We begin with a nanobody set against the Apea-like HEPN domain-containing protein from Pseudomonadota, possibly a single domain of the full protein.

Target sequence: MTINTQAFSASEWIARNTRGGVHITAETQTAVSNFTTMWNFFESALCENRASVAAFEKLMSRCQPDAFPKDIAHTLVECITFWRFRYRTPHGFGDRFSNLHFRKSDRRDLVESVLSSDTAPAADELLALMIIVYRIRNNLFHGLKSFEKLNEQTKNLDNASRCMAAILTVVPSAIVHPERQLQLANA

Starting nanobody: QVQLQESGGGLVQAGGSLRLSCAASGRISDRYLIGWFRQAPGKEREFVAAVGWSSGNTYNADSVKGRFTISRDNAKNTVSLQMNSLKPEDTAVYYCAAFLDPYGTSSKKNYWGQGTQVTVSS

Predicted structure:
């Protein structure tokens, strides 16, 4: 039995039906798609389908950030480095940081501390990374008046996707391949 | 002990090009960036460009984006800065550095070269 349907194209719908959608680049479309895919896996696998800063703090008991494999630890340091360049200024934090729109419970003080120093404990670094990703996710389409503005977020979304992929690789979950977990156990 | 040696500075006309090189010796941690800062007379030292020592990811200050390209030569343990479309405003002493944080707020030890003069005449 074969069922035939035509594939839906979100990119075609956006180009035809939204303000600025015709100007969104292929790179941005891919970055948005990758980010939303990785966020859904991250929230499901690591946050029981309900992300919050409290869920991230609880997640910290399931891993040892000081003991991550070198390639993963290096990736996470590069993610922090990217966000230092994006959010810091010589005199503090810039407008892009303000546009994360931290709420009272989002631990802005922790994120600022991590982005201002390389001496933060690895656990604080990991928590700050997850909070930044979470703020990006919460604000991705908030107040969006033209889809072409997403072209300004391409590298930010790619960095966030890499960050989530690295965490998903090393934090135990049902979504990680059994073969990968055997490699970690044998290390 | 990390030691850094710059070369390639000099005098060049506006619109011209120069290539700076930095030879690194000693053990450099995988977490380090290697790159350039510059300091013009009467101004604070500012970030120019960097590359991750292990990763190869590159970073550029907005003022030089599109004009300067940083690259790493793994075989020679060198980092190079190709400077094109030079402007008089690029005149400064250029320092090679190994560092973790481009804004200098880290407590980790940074390593600095001696500096090389770049002068761009109009």
């Amino acid at each position: 039995m074969t069922i035939n349907t035509q594939a839906f194209s979100a990119s075609e719908w956006i180009a035809r039906n939204t303000r600025g959608g015709v100007h969104i680049t292929a790179e941005t479309q891919t970055a948005v798609s990758n980010f939303t895919t990785m966020w859904n896996f991250f929230e499901s696998a690591l946050c029981e389908n309900r992300a919050s800063v409290a869920a991230f703090e609880k997640l910290m008991s399931r891993c040892q950030p000081d003991a991550f494999p070198k390639d993963i630890a290096h990736t996470l340091v590069e993610c922090i480095t990217f966000w230092r360049f994006r959010y810091r200024t010589p005199h503090g934090f810039g407008d892009r940081f303000s546009n994360l729109h931290f709420r009272k419970s989002d631990r802005r003080d922790l994120v600022e501390s991590v982005l201002s120093s390389d001496t933060a404990p690895a656990a604080d670094e990991l928590l700050a990374l997850m909070i930044i990703v979470y703020r990006i996710r919460n604000n991705l389409f908030h107040g969006l008046k033209s889809f072409e503005k997403l072209n300004e977020q391409t590298k930010n979304l790619d960095n966030a996707s890499r960050c989530m992929a690295a965490i998903l690789t090393v934090v135990p979950s049902a979504i990680v391949h059994p073969e990968r977990q055997l490699q970690l156990a044998n290390a | 002990q990390v030691q850094l040696q710059e070369s390639g500075g000099g005098l060049v006309q506006a619109g011209g090009s120069l290539r700076l090189s930095c030879a690194a010796s000693g053990r450099i941690s995988d977490r380090y960036l290697i790159g350039w800062f510059r300091q013009a007379p009467g101004k604070e030292r500012e970030f120019v460009a960097a590359v991750g020592w292990s990763s190869g990811n590159t970073y550029n200050a907005d003022s030089v984006k599109g004009r300067f390209t940083i690259s790493r030569d793994n075989a020679k343990n060198t980092v190079s800065l190709q400077m094109n479309s030079l402007k008089p405003e690029d005149t400064a002493v250029y320092y090679c550095a190994a560092f973790l944080d481009p804004y200098g707020t880290s407590s980790k030890k940074n390593y600095w070269g001696q500096g090389t003069q770049v002068t761009v005449s109009s």

Numbering runs sequentially along each chain, not by an antibody scheme. The binder's CDR1, CDR2 and framework Phe47 lie along a target helix bearing His74, Val77, Glu78, Thr81 and Phe85. CDR3 also touches Phe85 and reaches two target loops, one at Arg88 to Pro90 and the other at Asp118. Every structure here is modelled, and each substitution's effect is inferred from how a prediction rates the interface, not from experiment. Each variant is built on the current lead, the best design so far, and compared with it.

Problem: What happens when the binder's Asn57, in CDR2, changes to His?

Solution: Predicted binding is about the same, so the starting design stays. Asn57 hydrogen bonds to the target's Glu78, while His57 simply rests against it. That bond appears dispensable, or the ring's contact makes up for it.

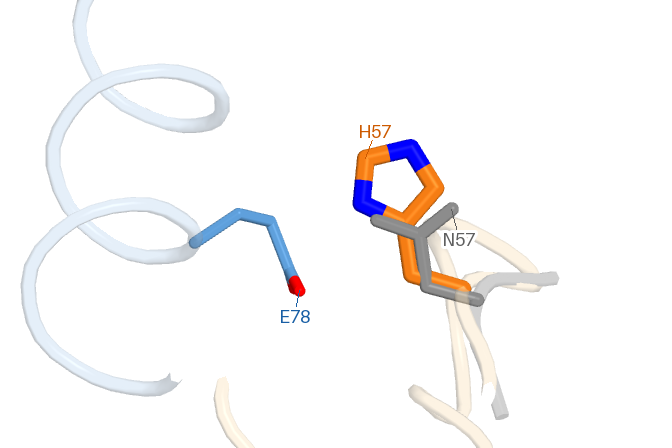
Asn57 to His beside Glu78, with the old side chain gray, the new one orange and target residues blue. Throughout, dashed lines are the polar contacts of just the one model drawn; the text counts only contacts that most of the models share.

Problem: How does Asp101 to Asn, in CDR3, affect the design?

Solution: Predicted binding is far stronger, and this variant becomes the current lead. Asp101 only grazes the target's Arg84, Arg88 and Ser116, whereas Asn101 hydrogen bonds to the backbone of Ser116 and Ser117. The two side chains are nearly the same size, but an amide can donate hydrogen bonds to backbone carbonyls and a charged carboxylate cannot. That probably explains the gain.

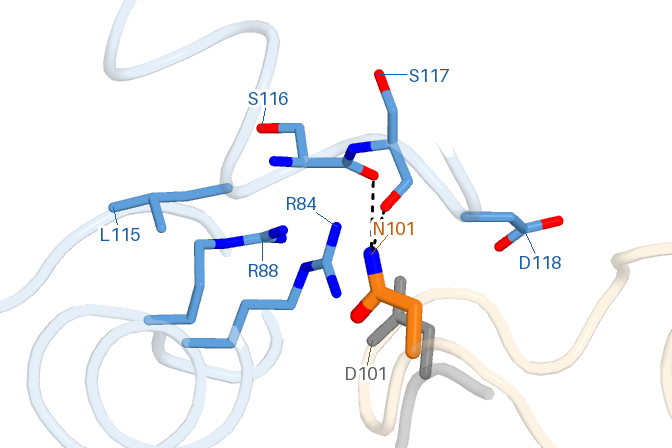
Asp101 to Asn, with the target's Arg84, Arg88 and Leu115 to Asp118.

Problem: What follows from pairing Ser54 to Asp in CDR2 with Leu100 to Phe in CDR3?

Solution: The pair is predicted to weaken binding and is dropped. Residue 54 still touches the target's His74 and residue 100 still touches Asp118, but the binder's Asn101 loses its bond to the Ser117 backbone. A bulkier neighbor may disturb Asn101, though we cannot separate that from the new charge at 54.

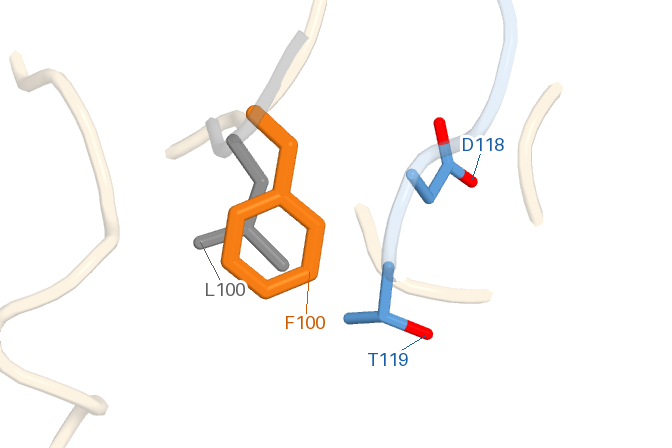
Leu100 to Phe, with the target's Asp118 and Thr119.

Problem: Suppose Asn57 goes to Tyr and, in CDR3, Tyr103 goes to Arg. How does the variant fare?

Solution: It is predicted to bind far worse and is discarded. In the current lead, Asn57 only brushes the target's Glu78, while Tyr103 lies against Arg88, Thr89 and Pro90. The variant cannot be placed reliably, so there are no new contacts to read. Trading a ring for a positive charge near Arg88 could be costly, but Tyr57 may also contribute.

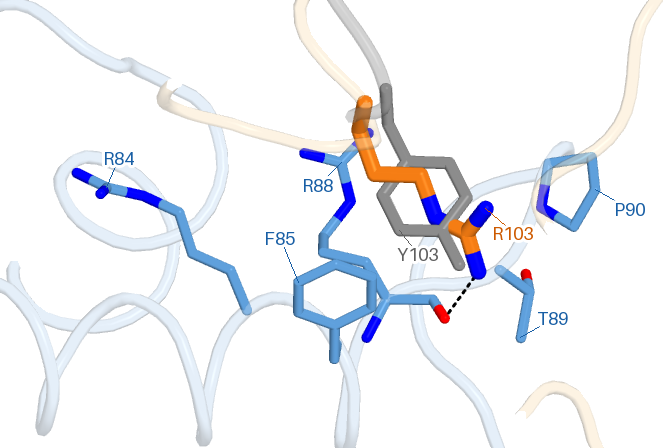
Tyr103 to Arg, with the target's Arg84, Phe85 and Arg88 to Pro90.

Problem: What about Ile34 to Met in CDR1, together with Tyr103 to Phe?

Solution: The predicted effect is neutral, and neither is kept. Residue 34 has no lasting target contact in either form. Phe103 meets the same Arg88, Thr89 and Pro90 as tyrosine, suggesting that the hydroxyl matters little. The binder's Asp30 also comes to touch the target's His74, without evident benefit.

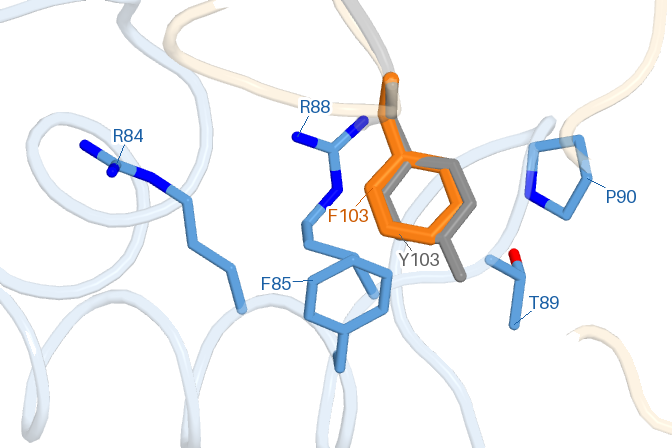
Tyr103 to Phe, with the target's Arg84, Phe85 and Arg88 to Pro90.

Problem: What does Tyr59 to Thr do in CDR2?

Solution: It is predicted to diminish binding sharply, so Tyr59 stays. The tyrosine covers the target's Thr81 and Phe85, and with threonine the model settles on no dependable arrangement. As the only substitution, it marks position 59 as important, presumably because a short side chain cannot replace a broad ring against this part of the helix.

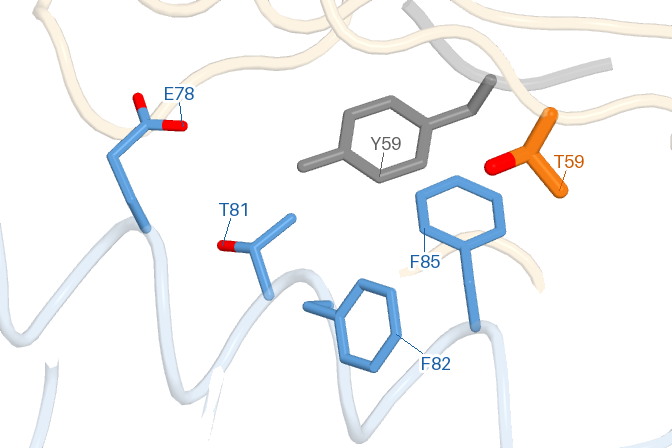
Tyr59 to Thr, with the target's Glu78, Thr81, Phe82 and Phe85.

Problem: How does the design respond to Gly52 to Leu in CDR2, combined with Tyr103 to Phe?

Solution: Predicted binding is stronger, and both substitutions enter the current lead. Gly52 makes no consistent contact, but Leu52 reaches the target's Val77 and Glu78. Phe103 keeps the contacts with Arg88 to Pro90, and the binder's Asp30 now touches and hydrogen bonds to His74. Since Phe103 appeared earlier in a neutral pair, leucine filling empty space is the likelier cause, although it is not tested alone.

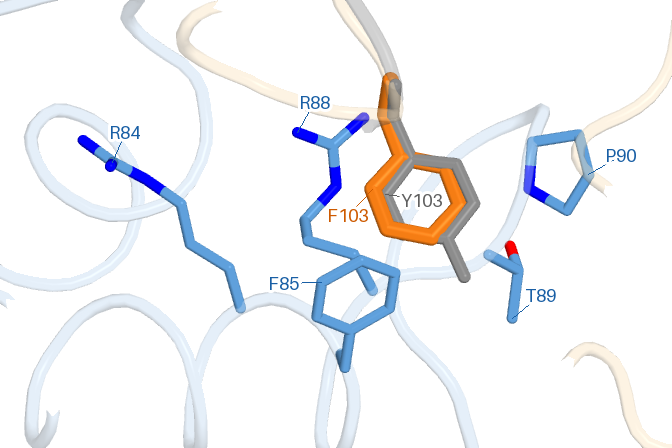
Tyr103 to Phe in this pairing, with the target's Arg84, Phe85 and Arg88 to Pro90.

Problem: What comes of reversing a CDR3 charge with Lys109 to Asp?

Solution: Predicted binding hardly moves, and the current lead stands. Lys109 only skims the target's Thr119, and Asp109 has no regular partner, while the binder's Asn101 picks up contact with Arg84. A side chain at the rim can stay in solvent, which may be why either charge is tolerated.

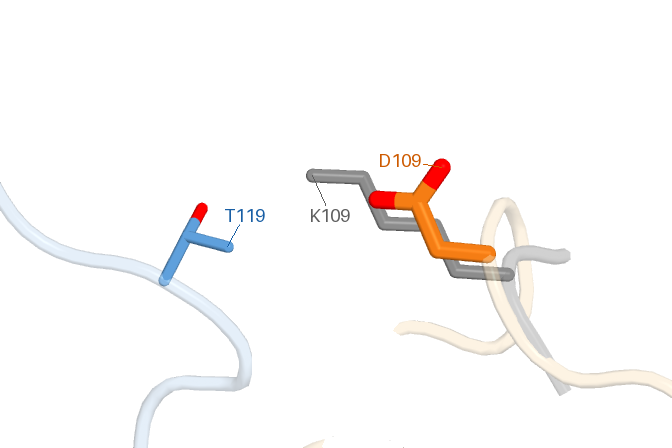
Lys109 to Asp, with the target's Thr119.

Problem: And if Leu100 changes to Arg?

Solution: The variant is predicted to bind about as well and is not adopted. Arg100 keeps leucine's contact with the target's Asp118 and adds a hydrogen bond to its backbone, though no salt bridge. The binder's Asn101 and Phe103 gain contact with Arg84, but Asn101 loses its bond to the Ser116 backbone and Ser107 its bond to Asp118. Gains and losses seem to cancel.

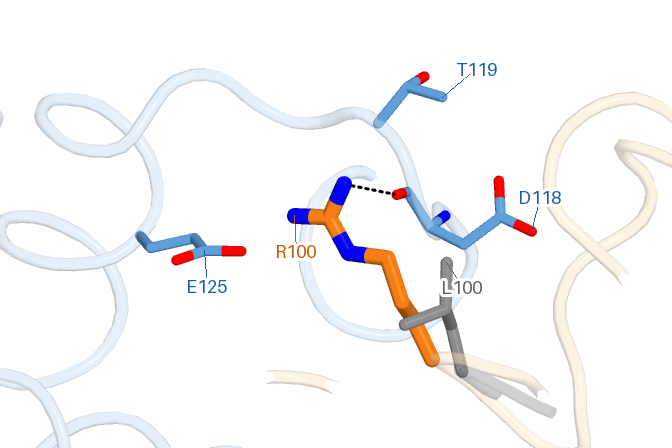
Leu100 to Arg, with the target's Asp118, Thr119 and Glu125.

Problem: What is the effect of shortening Leu52 to Val?

Solution: Predicted binding is essentially unchanged, so leucine stays. Val52 still touches the target's Glu78 but no longer Val77. The binder's Ser55 and Asn57 gain hydrogen bonds to Glu78 and Tyr59 meets Phe82, while Ser107 loses its bond to Asp118. A smaller nonpolar residue seems adequate, perhaps because its neighbors compensate.

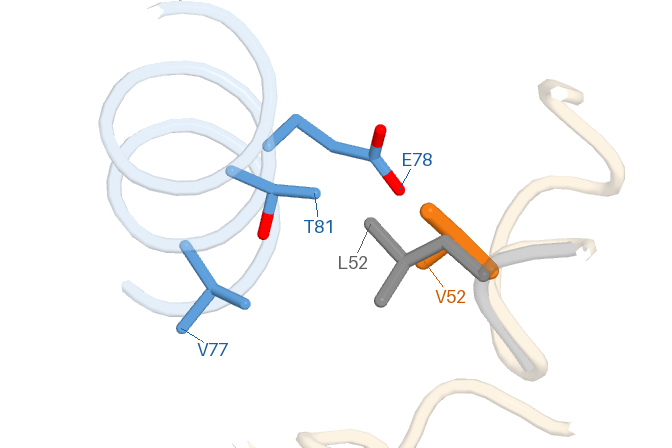
Leu52 to Val, with the target's Val77, Glu78 and Thr81.

Problem: Where do Leu52 to Gln and Leu100 to Phe together leave us?

Solution: The predicted effect is negative, and both are set aside. Gln52 keeps the target's Glu78, gives up Val77, and touches and hydrogen bonds to Thr81. Phe100 adds Thr119 to its Asp118 contact, while the binder's Ser54 leaves His74. A polar amide may suit the helix less than leucine does, but Phe100 has now appeared in two variants with weaker predicted binding, so the cause remains open.

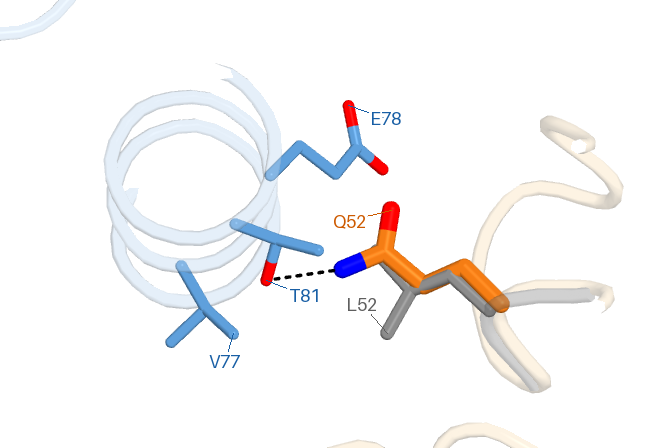
Leu52 to Gln, with the target's Val77, Glu78 and Thr81.

Problem: What does Leu100 to Trp do on its own?

Solution: It is predicted neither to strengthen nor to weaken binding appreciably, and Leu100 remains. Like leucine, tryptophan leans on the target's Asp118. The binder's Asn101 gains contact with Arg84 and Lys109 with Asp118, but the bonds from Asn101 to Ser116 and from Ser107 to Asp118 disappear. With so large a ring tolerated, bulk alone is an unlikely explanation for the Phe100 results.

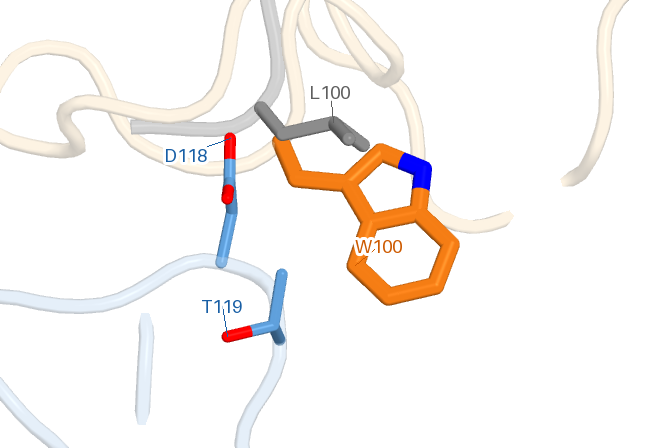
Leu100 to Trp, with the target's Asp118 and Thr119.

Problem: How does Gly104 to Val, in CDR3, turn out?

Solution: It is predicted to boost binding and joins the current lead. Glycine scarcely reaches the target's Asp118, whereas valine nestles against both Ser117 and Asp118. The binder's Asn101 and Phe103 gain contact with Arg84, and Asn101 gives up its Ser116 bond. Those shifts also occurred in the neutral Arg100 variant, so the benefit probably comes from valine filling a gap, and perhaps stiffening the loop.

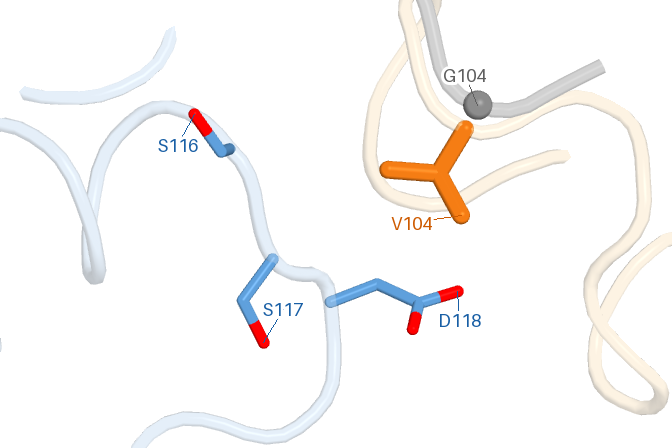
Gly104 to Val, with the target's Ser116, Ser117 and Asp118.

Problem: What happens with Asp30 to Ser in CDR1 plus Tyr59 to Gln?

Solution: This variant is predicted to bind worse and is not kept. Ser30 preserves the contact and hydrogen bond with the target's His74 but loses aspartate's salt bridge to Lys70. Gln59 still meets Phe85 but not Thr81. Either loss could matter, and the second agrees with the Thr59 result in suggesting a need for the ring.

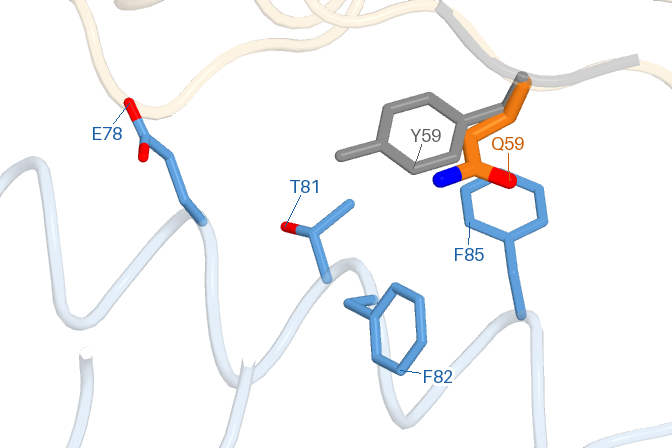
Tyr59 to Gln, with the target's Glu78, Thr81, Phe82 and Phe85.

Problem: With the surrounding loop now altered, what does returning Asn101 to Asp do?

Solution: Predicted binding is weaker, so Asn101 stays. In the current lead it touches the target's Arg84, Ser117 and Asp118 and hydrogen bonds to the backbone of Leu115 and Ser117. Asp101 trades all this for a salt bridge with Arg88. The binder's Phe103 also loses Arg84 and Phe85, and Val104 loses Ser117. The charge pair apparently cannot replace an amide that holds CDR3 against the target's backbone.

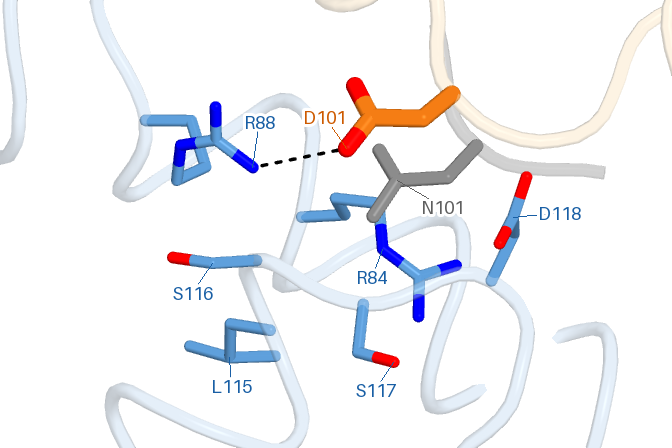
Asn101 to Asp, with the target's Arg84, Arg88 and Leu115 to Asp118.

Problem: What results from Ser55 to Ala with Asn57 to Trp, both in CDR2?

Solution: Together they are predicted to diminish binding, and the current lead is retained. Ala55 touches the target's Glu78 as serine does. Trp57 lies against Glu78, which asparagine hardly reaches, and extends to Arg162. Elsewhere, the binder's Asp30 loses its salt bridge to Lys70 and Phe103 loses Arg84. The large ring may shift the whole binder, though Ala55 cannot be excluded as a cause.

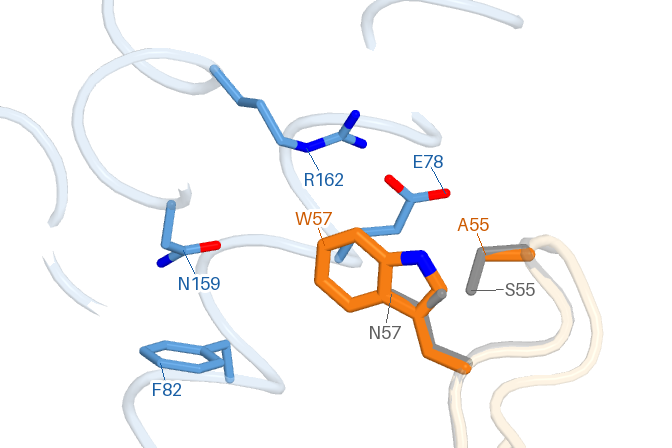
Asn57 to Trp and Ser55 to Ala, with the target's Glu78, Phe82, Asn159 and Arg162.

The best design overall carries Gly52 to Leu, Asp101 to Asn, Tyr103 to Phe and Gly104 to Val. It is predicted to bind far better than the start, and its interface is modelled with confidence.

Final sequence: QVQLQESGGGLVQAGGSLRLSCAASGRISDRYLIGWFRQAPGKEREFVAAVLWSSGNTYNADSVKGRFTISRDNAKNTVSLQMNSLKPEDTAVYYCAAFLNPFVTSSKKNYWGQGTQVTVSS

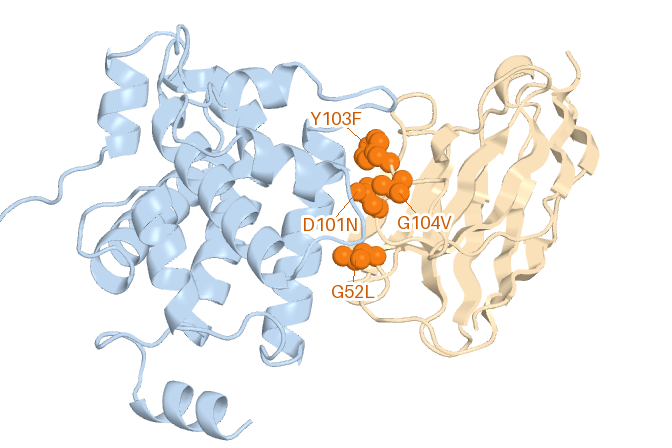
The whole final complex, with the target pale blue, the binder pale orange and side chains that differ from the start as orange spheres.

What does this target want from a binder? Along its helix, the predictions favor tyrosine at binder position 59 over Thr81 and Phe85, with Leu33, Phe47 and Pro102 also gathered around Phe85. They favor a nonpolar Leu or Val at 52 beside Glu78. The best model also has salt bridges from the binder's Asp30 and Arg31 to the target's Lys70 and Glu125, though their worth is not isolated.

At the target's loops, the clearest preference is for a neutral hydrogen bond donor, Asn101, facing the backbone from Leu115 to Ser117. The predictions also favor valine at 104 against Ser117 and Asp118, and are consistent with either Tyr or Phe at 103 over Arg88 to Pro90. Positions 100 and 109 accept varied side chains without predicted gain.

The models argue against Asp at 101 and against giving up the ring at 59. Less firmly, since these came only in pairs, they disfavor Arg103, Gln52, Phe100, Asp54 and Tyr or Trp at 57.